The target is an alpha/beta superfamily hydrolase from Cyclonatronum.

Target sequence: MHVFFSHGKESGPNGLKIQQLRAELEKRGIGAESLDYTDTFDPAVRAARLIGRVRDFAAEHPDTPWLLVGSSMGGAVSLLAARELAEELRPSGIFLMAPAVFMPGYETEPLPDLRCPVSLIHGWQDEIIPPENAIRFAHHFQERLRLMLLPAGHTLNEVLPDVNRFFEIFLEDVSRSLR

Starting binder: MFNPELLEEVIEGGATLYVPSDNSTYIEIRYNKDTKKFDVKAYDENDEVTEEYEDLTYEEALELMEEVMEESSR

Here is the predicted structure of the unmutated complex.
């Protein structure tokens, strides 16, 4: 398996959440790369970069399952990329941290046709992305969806152990779905 | 902050809800389509099941969720 991380609007490729999740992947021998989007705030440009990287990876490693992990804007970027790639290049899992779904300017609708485990973790006290958006997103994917709701703000920084625990559950889900 | 009726529809549609508690524990909430009731499992910090509640109404499951959320507020 190989993981593509997409950071949020004003963060960077080596933020605290990404570093902790990379450490979990390292313990499991799972490859990862974190894309650097710090040169642009445009979600369409960010999505195009992710799409290009995924296409190059899949061409070089056609038998390696790949996963998307996105935070805030990076969640929306991951969904946009999955939508564009949909016909022949499908992710084997998507893990979303307070994703910027149903927000003006991100163009996340229509949502991608996902055939993989989808996990979404969202803070109950998030004042940037309404928690109802996460619940609305969950309604779309039904049985494929695992949803974690917790008393936290947008960054989830105060609940990093719970984020990591949910990521472990997600990785188990993906492994189970691939056997 | 959330619409409890929408959350009920989401879980009834097949989604699994996770709510963390104190000490790296959490509960898992699922809908059983055969019984038309909610099942809740509690897990410890090692992902081992510590308690199971079967055949709950949504109101009972929501009550457990609210108790867990109050315990995890610090």
């Amino acid at each position: 398996m190989h993981v593509f991380f997409s950071h949020g609007k004003e963060s960077g490729p080596n933020g605290l959440k990404i570093q902790q999740l990379r450490a979990e992947l390292e313990k499991r021998g799972i490859g990862a790369e974190s894309l650097d989007y710090t040169d642009t705030f445009d979600p369409a440009v960010r999505a195009a970069r992710l799409i290009g990287r995924v296409r190059d990876f899949a061409a070089e490693h056609p038998d390696t399952p790949w996963l998307l992990v996105g935070s805030s804007m990076g969640g929306a970027v991951s969904l946009l990329a999955a939508r564009e790639l949909a016909e022949e290049l499908r992710p084997s899992g998507i893990f979303l941290m307070a994703p910027a779904v149903f927000m003006p300017g991100y163009e996340t609708e229509p949502l991608p046709d996902l055939r993989c485990p989808v996990s979404l973790i969202h803070g109950w006290q998030d004042e940037i992305i309404p928690p109802e958006n996460a619940i609305r997103f969950a309604h779309h994917f039904q049985e494929r969806l695992r949803l974690m709701l917790l008393p936290a703000g947008h960054t989830l920084n105060e609940v990093l152990p719970d984020v990591n625990r949910f990521f472990e559950i997600f990785l188990e889900d993906v492994s189970r779905s691939l056997r | 902050m959330f619409n409890p009726e929408l959350l009920e529809e989401v879980i009834e549609g097949g989604a699994t809800l996770y709510v963390p508690s104190d000490n790296s524990t959490y509960i898992e909430i699922r809908y059983n389509k055969d019984t038309k009731k909610f099942d809740v499992k509690a897990y410890d910090e090692n992902d081992e099941v510590t308690e199971e509640y079967e055949d709950l109404t949504y109101e009972e499951a929501l009550e457990l969720m609210e108790e867990v959320m109050e315990e995890s507020s610090r």

All structures here are models, and every effect on binding is a computed estimate that no experiment has checked.

## Mutant 1

With L7->M, E9->V and Y26->N, the binder is predicted to bind much worse than the starting design, our first template. No reliable pose emerges. L7 and E9 only graze the target, whereas Y26 lies against target R165 and I169, so losing that ring is a plausible cause.

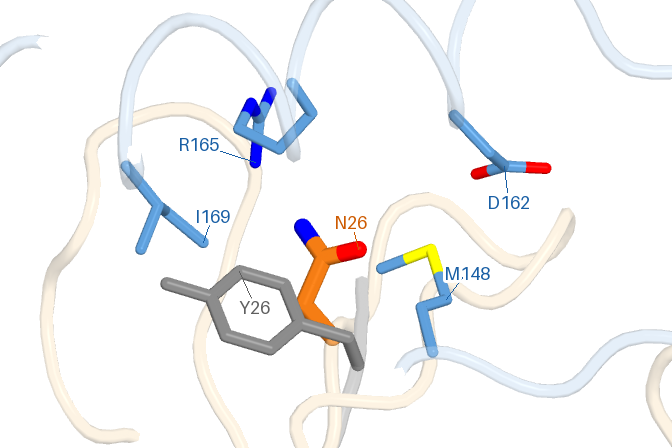
Y26->N overlaid on the template's pose near target R165 and I169, with the old side chain gray, the new one orange and target residues blue. Throughout, dashed lines are the polar contacts of just the one model drawn; only those that persist from model to model count as bonds in the text.

## Mutant 2

T16->D, S24->F and E45->N are expected to hurt badly, and the model cannot place the binder confidently. In the template, T16 pairs backbone to backbone with target L145 and L147, while the S24 and E45 backbones hydrogen-bond to target R165. Aspartate favors strands poorly and might weaken that pairing.

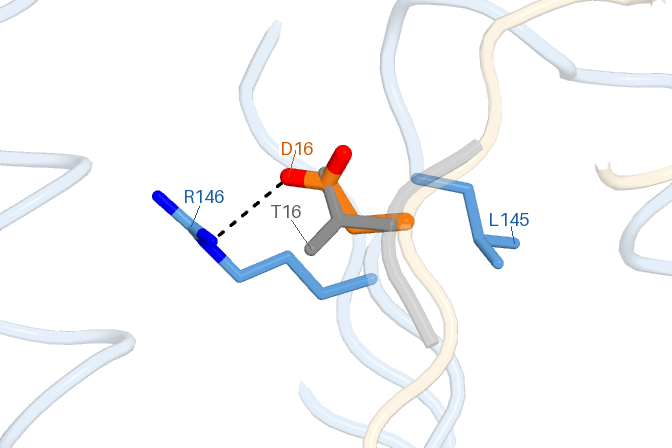
T16->D beside target L145 and R146.

## Mutant 3

After T16->I, D22->K and D47->S, predicted affinity rises, making this the new template. I16 keeps the strand pairing and adds packing against target R146, which also gains a salt bridge from binder E28. S47 trades a salt bridge with target R165 for a hydrogen bond, and K22 makes no lasting contact. Isoleucine's preference for strands may contribute, though no swap is isolated.

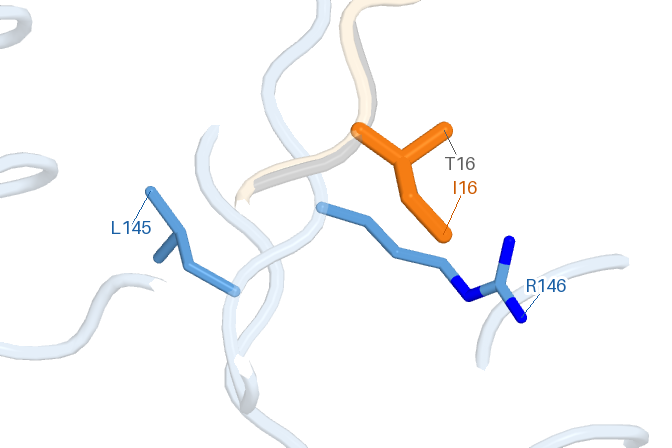
T16->I beside target L145 and R146.

## Mutant 4

Combining F2->Y, E9->R and Y18->F sends predicted affinity sharply down, leaving no trustworthy pose. In the template, F2 rests on target W124 and I135, and E9 brushes H139. Y18, on the paired strand, hydrogen-bonds to target R146 amid extensive packing, and phenylalanine lacks the hydroxyl for that bond.

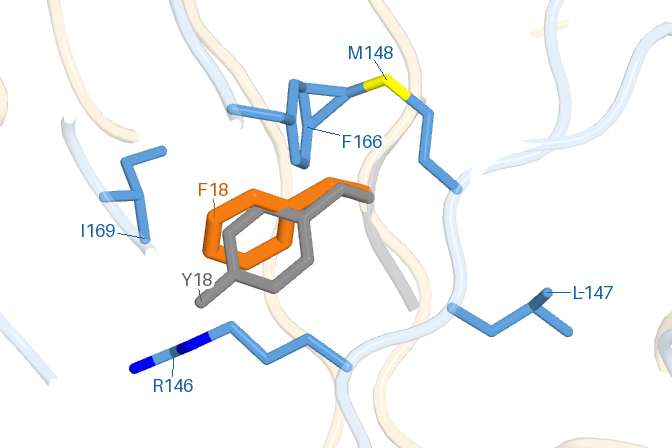
Y18->F among target R146, M148, F166 and I169.

## Mutant 5

The swaps N3->D, V10->A and P20->V are expected to help, and all three enter the template. Proline has no backbone NH to donate, so valine plausibly extends the strand pairing: V20 gains a backbone hydrogen bond with target L149 and packs against L150 and F166. A10 still meets target A138 and H139, and D3 keeps a backbone bond to target E132 despite their like charges. Elsewhere, binder E9 gains a hydrogen bond to target H139, while I16 and Y18 shed some packing.

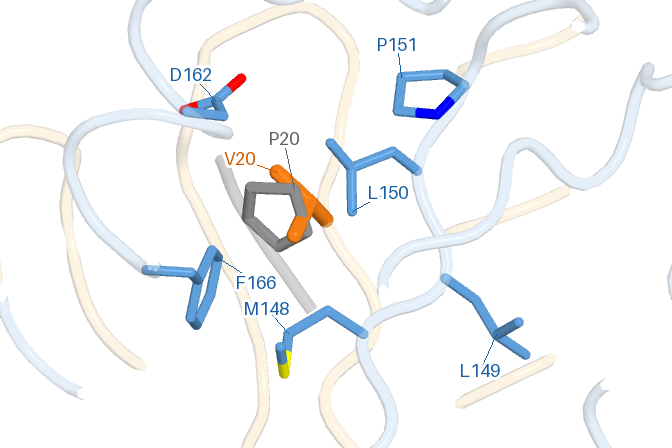
P20->V near target L149, L150 and F166.

## Mutant 6

L7->E, Y26->F and R30->K leave predicted affinity about level, so the template stays. F26 covers target R165 and F166 as tyrosine does, suggesting the ring matters more than its hydroxyl. E7 still touches target I135, and K30 removes a like-charge encounter with target R146 to no net benefit.

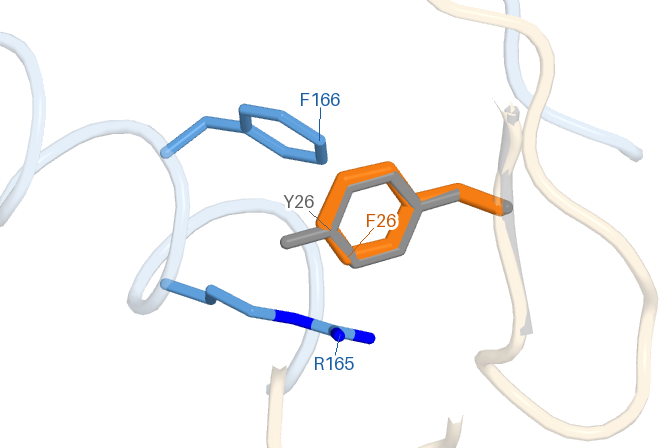
Y26->F beside target R165 and F166.

## Mutant 7

With L6->K, L7->I and A10->L, the binder is predicted to bind about as well as the template. K6 gives up packing on target I135, R136 and H139 but makes a backbone bond to H139. I7 and L10 keep their predecessors' partners, so this binder helix seems fairly tolerant.

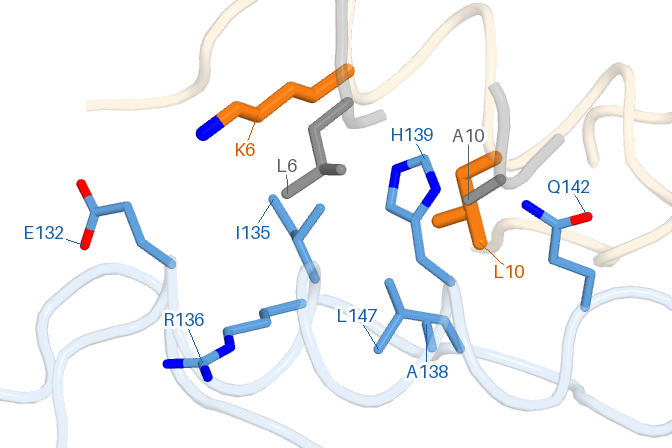
A10->L and L6->K facing target I135, R136, A138 and H139.

## Mutant 8

L17->Y, E45->Q and M69->N are predicted to make binding much worse. Y17 still meets target L147 and L149, but a bulky, polar-tipped ring may suit those leucines poorly. N69 loses target W124, and Q45 keeps its backbone bond to target R165. Binder A15 also loses its backbone bond with target Q142.

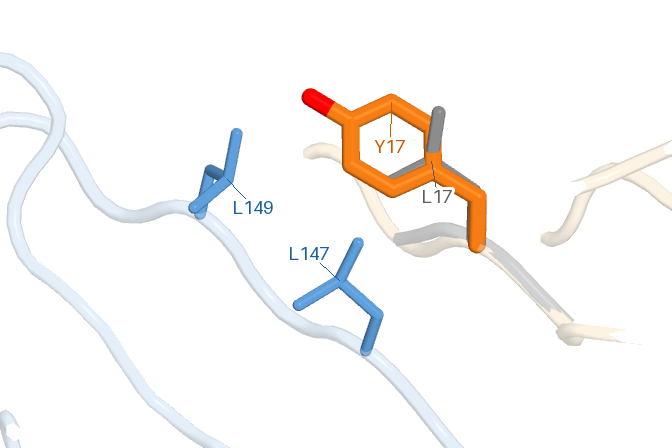
L17->Y against target L147 and L149.

## Mutant 9

For F2->N, G14->R and S21->L, predicted affinity falls. R14 gains contacts with target Q142 and E143, and L21 only skims target P151. However, N2 abandons target I135, and binder L6 shifts from target R136 and H139 toward P131 and E132. Removing the hydrophobic F2 may unsettle the first helix.

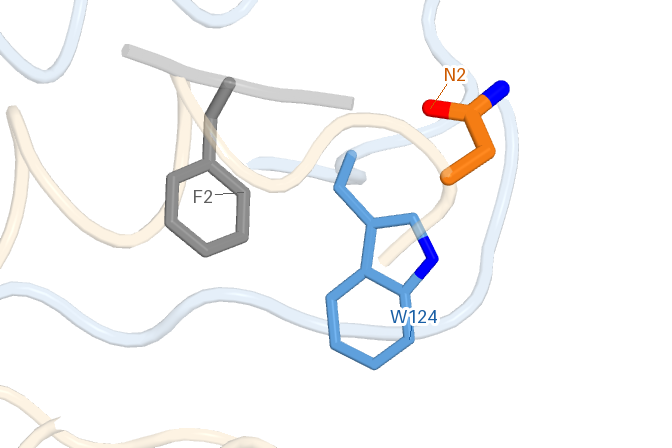
F2->N near target W124, with the old binder overlaid on the new pose.

## Mutant 10

Together, G14->T, A15->I and Y18->F are expected to hurt substantially. T14 makes only glancing contacts, and I15 exchanges its backbone bond with target Q142 for packing on A138 and L145. F18 retains its packing and strand pairing but loses the hydrogen bond to target R146. Both mutants carrying F18 fare badly, which suggests the hydroxyl matters.

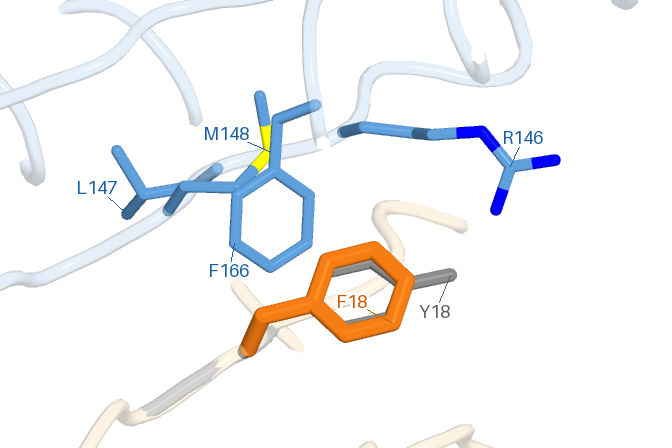
Y18->F among target R146, M148 and F166.

## Mutant 11

L6->D, A15->V and I16->M make no appreciable difference to predicted binding. D6 hydrogen-bonds to target H139, and M16 keeps the strand pairing while touching target R146. V15 packs against target A138, Q142 and L145 without the backbone bond to Q142, so that bond looks dispensable.

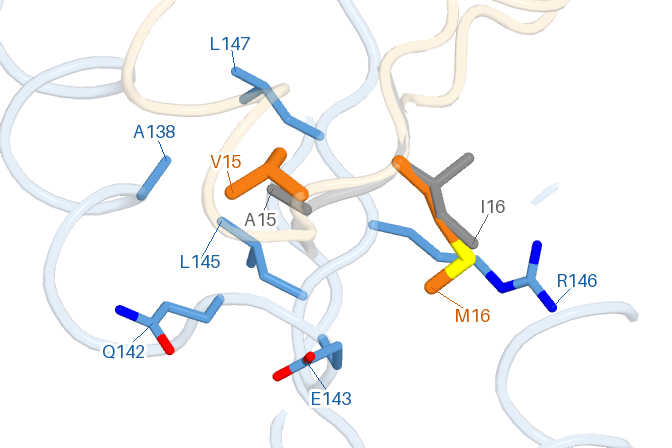
A15->V and I16->M near target A138, Q142, L145 and R146.

## Mutant 12

With D3->Y, L6->I and S21->L, predicted affinity falls steeply. Y3 loses the backbone bond to target E132, I6 reaches only target I135, and L21 again barely meets target P151. Since position 6 accepts quite different residues, suspicion leans toward Y3 or L21, the latter shared with mutant 9.

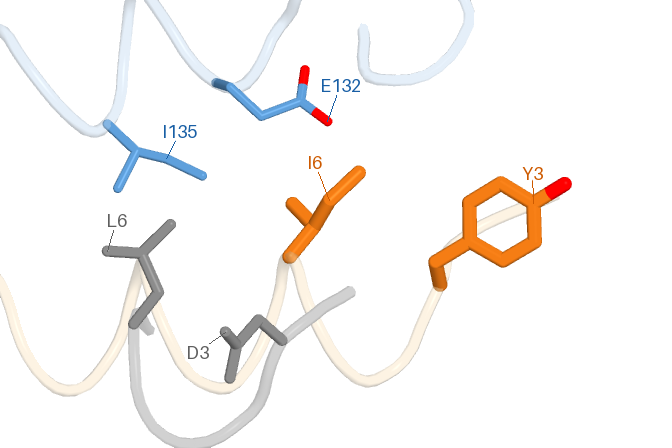
L6->I and D3->Y near target E132 and I135, with the old binder overlaid on the new pose.

## Mutant 13

M1->F, R30->D and S47->Y are expected to be roughly neutral. F1 stays peripheral, and D30 finds no steady partner despite the positive target R146 nearby. Y47 packs on target R165 and binder Y26 hydrogen-bonds to it, perhaps offsetting the loss of Y26 packing and the S24 and E45 backbone bonds.

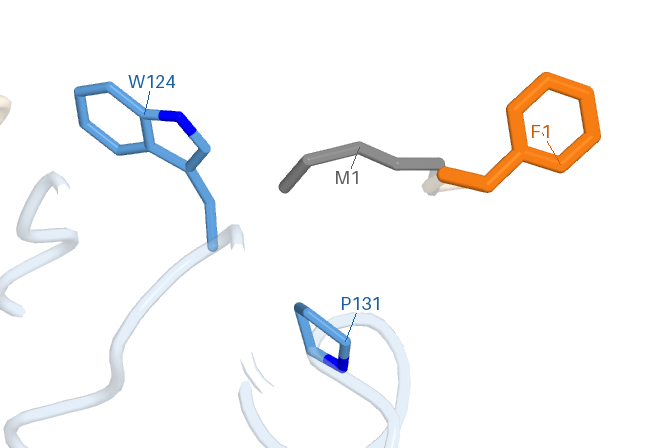
M1->F near target W124 and P131.

## Mutant 14

The binder carrying L7->S, L17->F and E28->Q is predicted to bind far worse, and it docks differently. S7 and Q28 lose their light hold on the target, while F17 leaves target L149 for A138 and L145, keeping L147. The ring may be too bulky for the original arrangement.

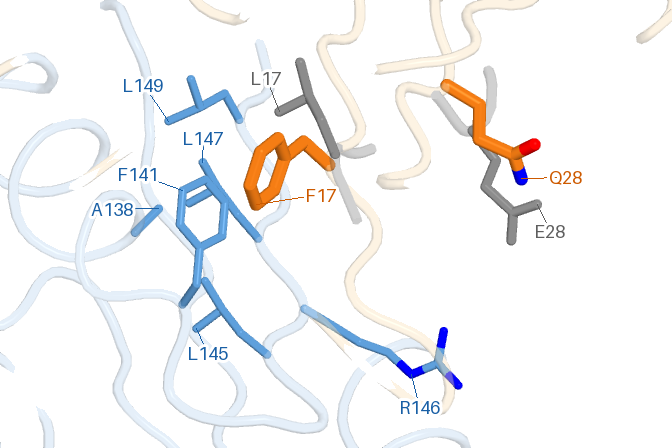
L17->F and E28->Q near target A138, L145, R146, L147 and L149.

## Mutant 15

Under L6->G, E9->D and M69->Q, predicted affinity holds steady. G6 contributes only a backbone bond to target H139, D9 touches that histidine without hydrogen-bonding, and Q69 still lies on target W124. Even with no side chain at position 6 the design holds up, possibly aided by binder F2 and D3 gaining packing.

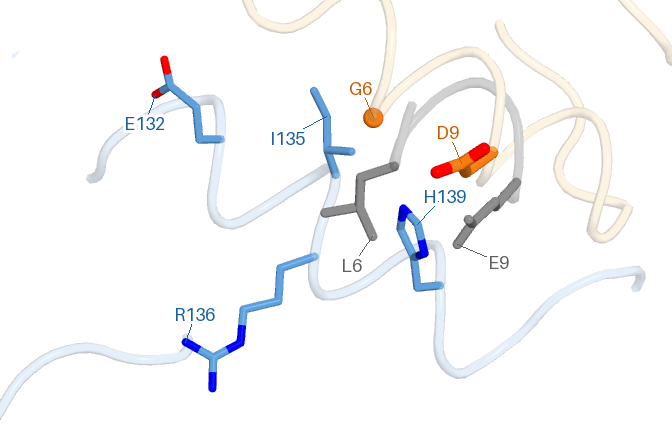
L6->G and E9->D near target I135, R136 and H139.

## Mutant 16

L17->P, Y18->H and E45->S are expected to hurt. P17 loses most of leucine's contact with target L147 and L149, and proline fits strands poorly. H18 and S45 keep their predecessors' contacts, including the bond from position 18 to target R146, while binder A15 pulls away from target Q142.

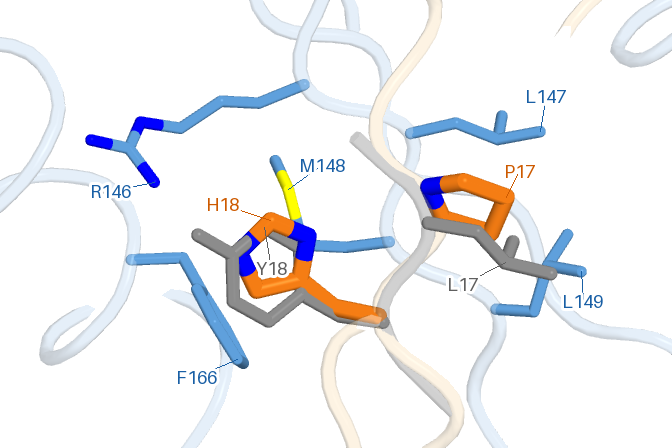
Y18->H and L17->P along target R146, L147, M148 and L149.

## Mutant 17

Introducing M1->I, L17->Y and E45->Y brings a large drop in predicted affinity. The contacts do not explain it, as all three positions keep their partners. Tyrosine again looks ill-suited to target L147 and L149, although both Y17 mutants also replace binder E45.

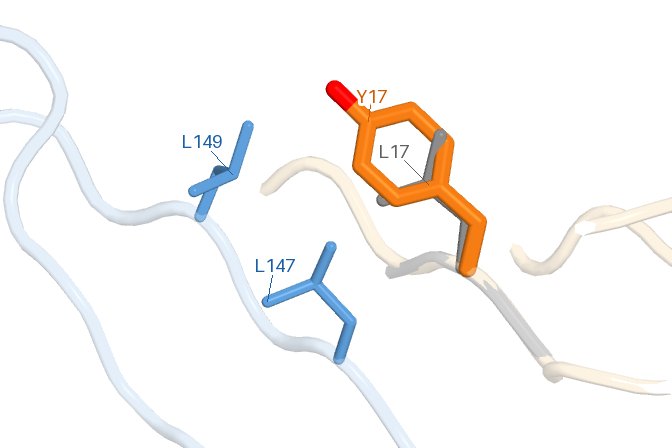
L17->Y beside target L147 and L149.

## Mutant 18

With L7->K, Y18->H and M69->Q, the binder is predicted to bind worse. All three keep their contacts, and H18 even adds a bond to the backbone of target L147. Q69 and a charged residue at position 7 are tolerated in other mutants, so the smaller, more polar H18 may cover target M148 and F166 less well.

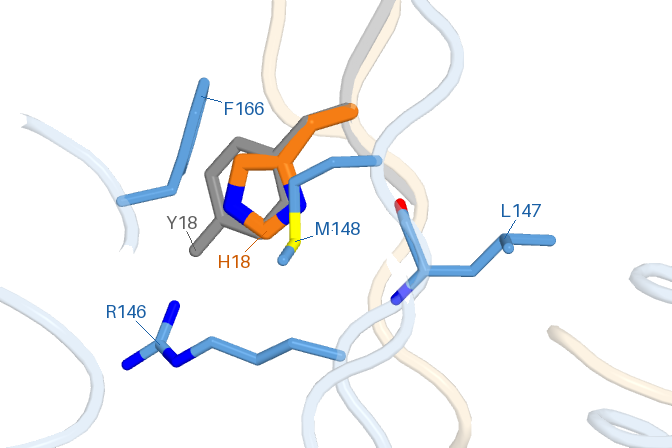
Y18->H among target R146, L147, M148 and F166.

## The overall design

The best design is mutant 5, carrying T16->I, D22->K, D47->S, N3->D, V10->A and P20->V. It is predicted to bind far better than the start, with a confidently modeled interface.

Final binder: MFDPELLEEAIEGGAILYVVSKNSTYIEIRYNKDTKKFDVKAYDENSEVTEEYEDLTYEEALELMEEVMEESSR

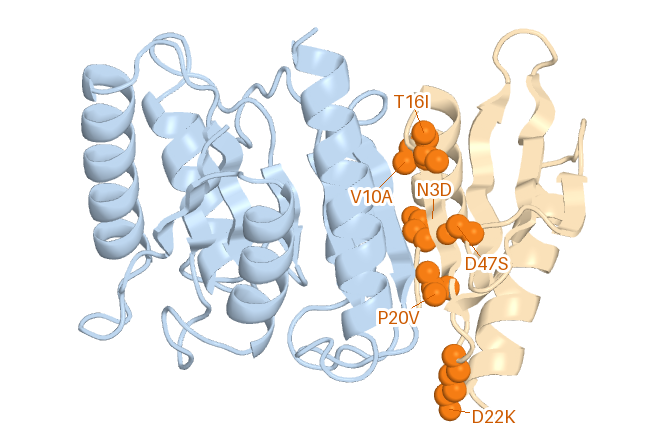
The final complex, with the target pale blue, the binder pale orange and the changed side chains as orange spheres.

## What this target wants

The predictions favor a binder strand, positions 16 to 20, paired with target L145 through L149. Both improvements put a branched, strand-friendly residue there, I16 and V20, although methionine also works at 16. Leucine is favored at 17 against target L147 and L149. Tyrosine is favored at 18, where it can both cover target M148 and F166 and hydrogen-bond to R146.

On the flanks, the models support an aromatic ring at binder 26 against target R165 and F166, and probably a hydrophobic residue at 2 near target I135. Binder positions 6 and 10, facing the target helix around H139, accept varied side chains, and changing the charge at 30 brings no evident gain.

The predictions argue against aromatics or proline at 17 and phenylalanine or histidine at 18. More tentatively, they disfavor aspartate at 16, leucine at 21 and replacing E45. Since every mutant combines swaps, these preferences remain inferences.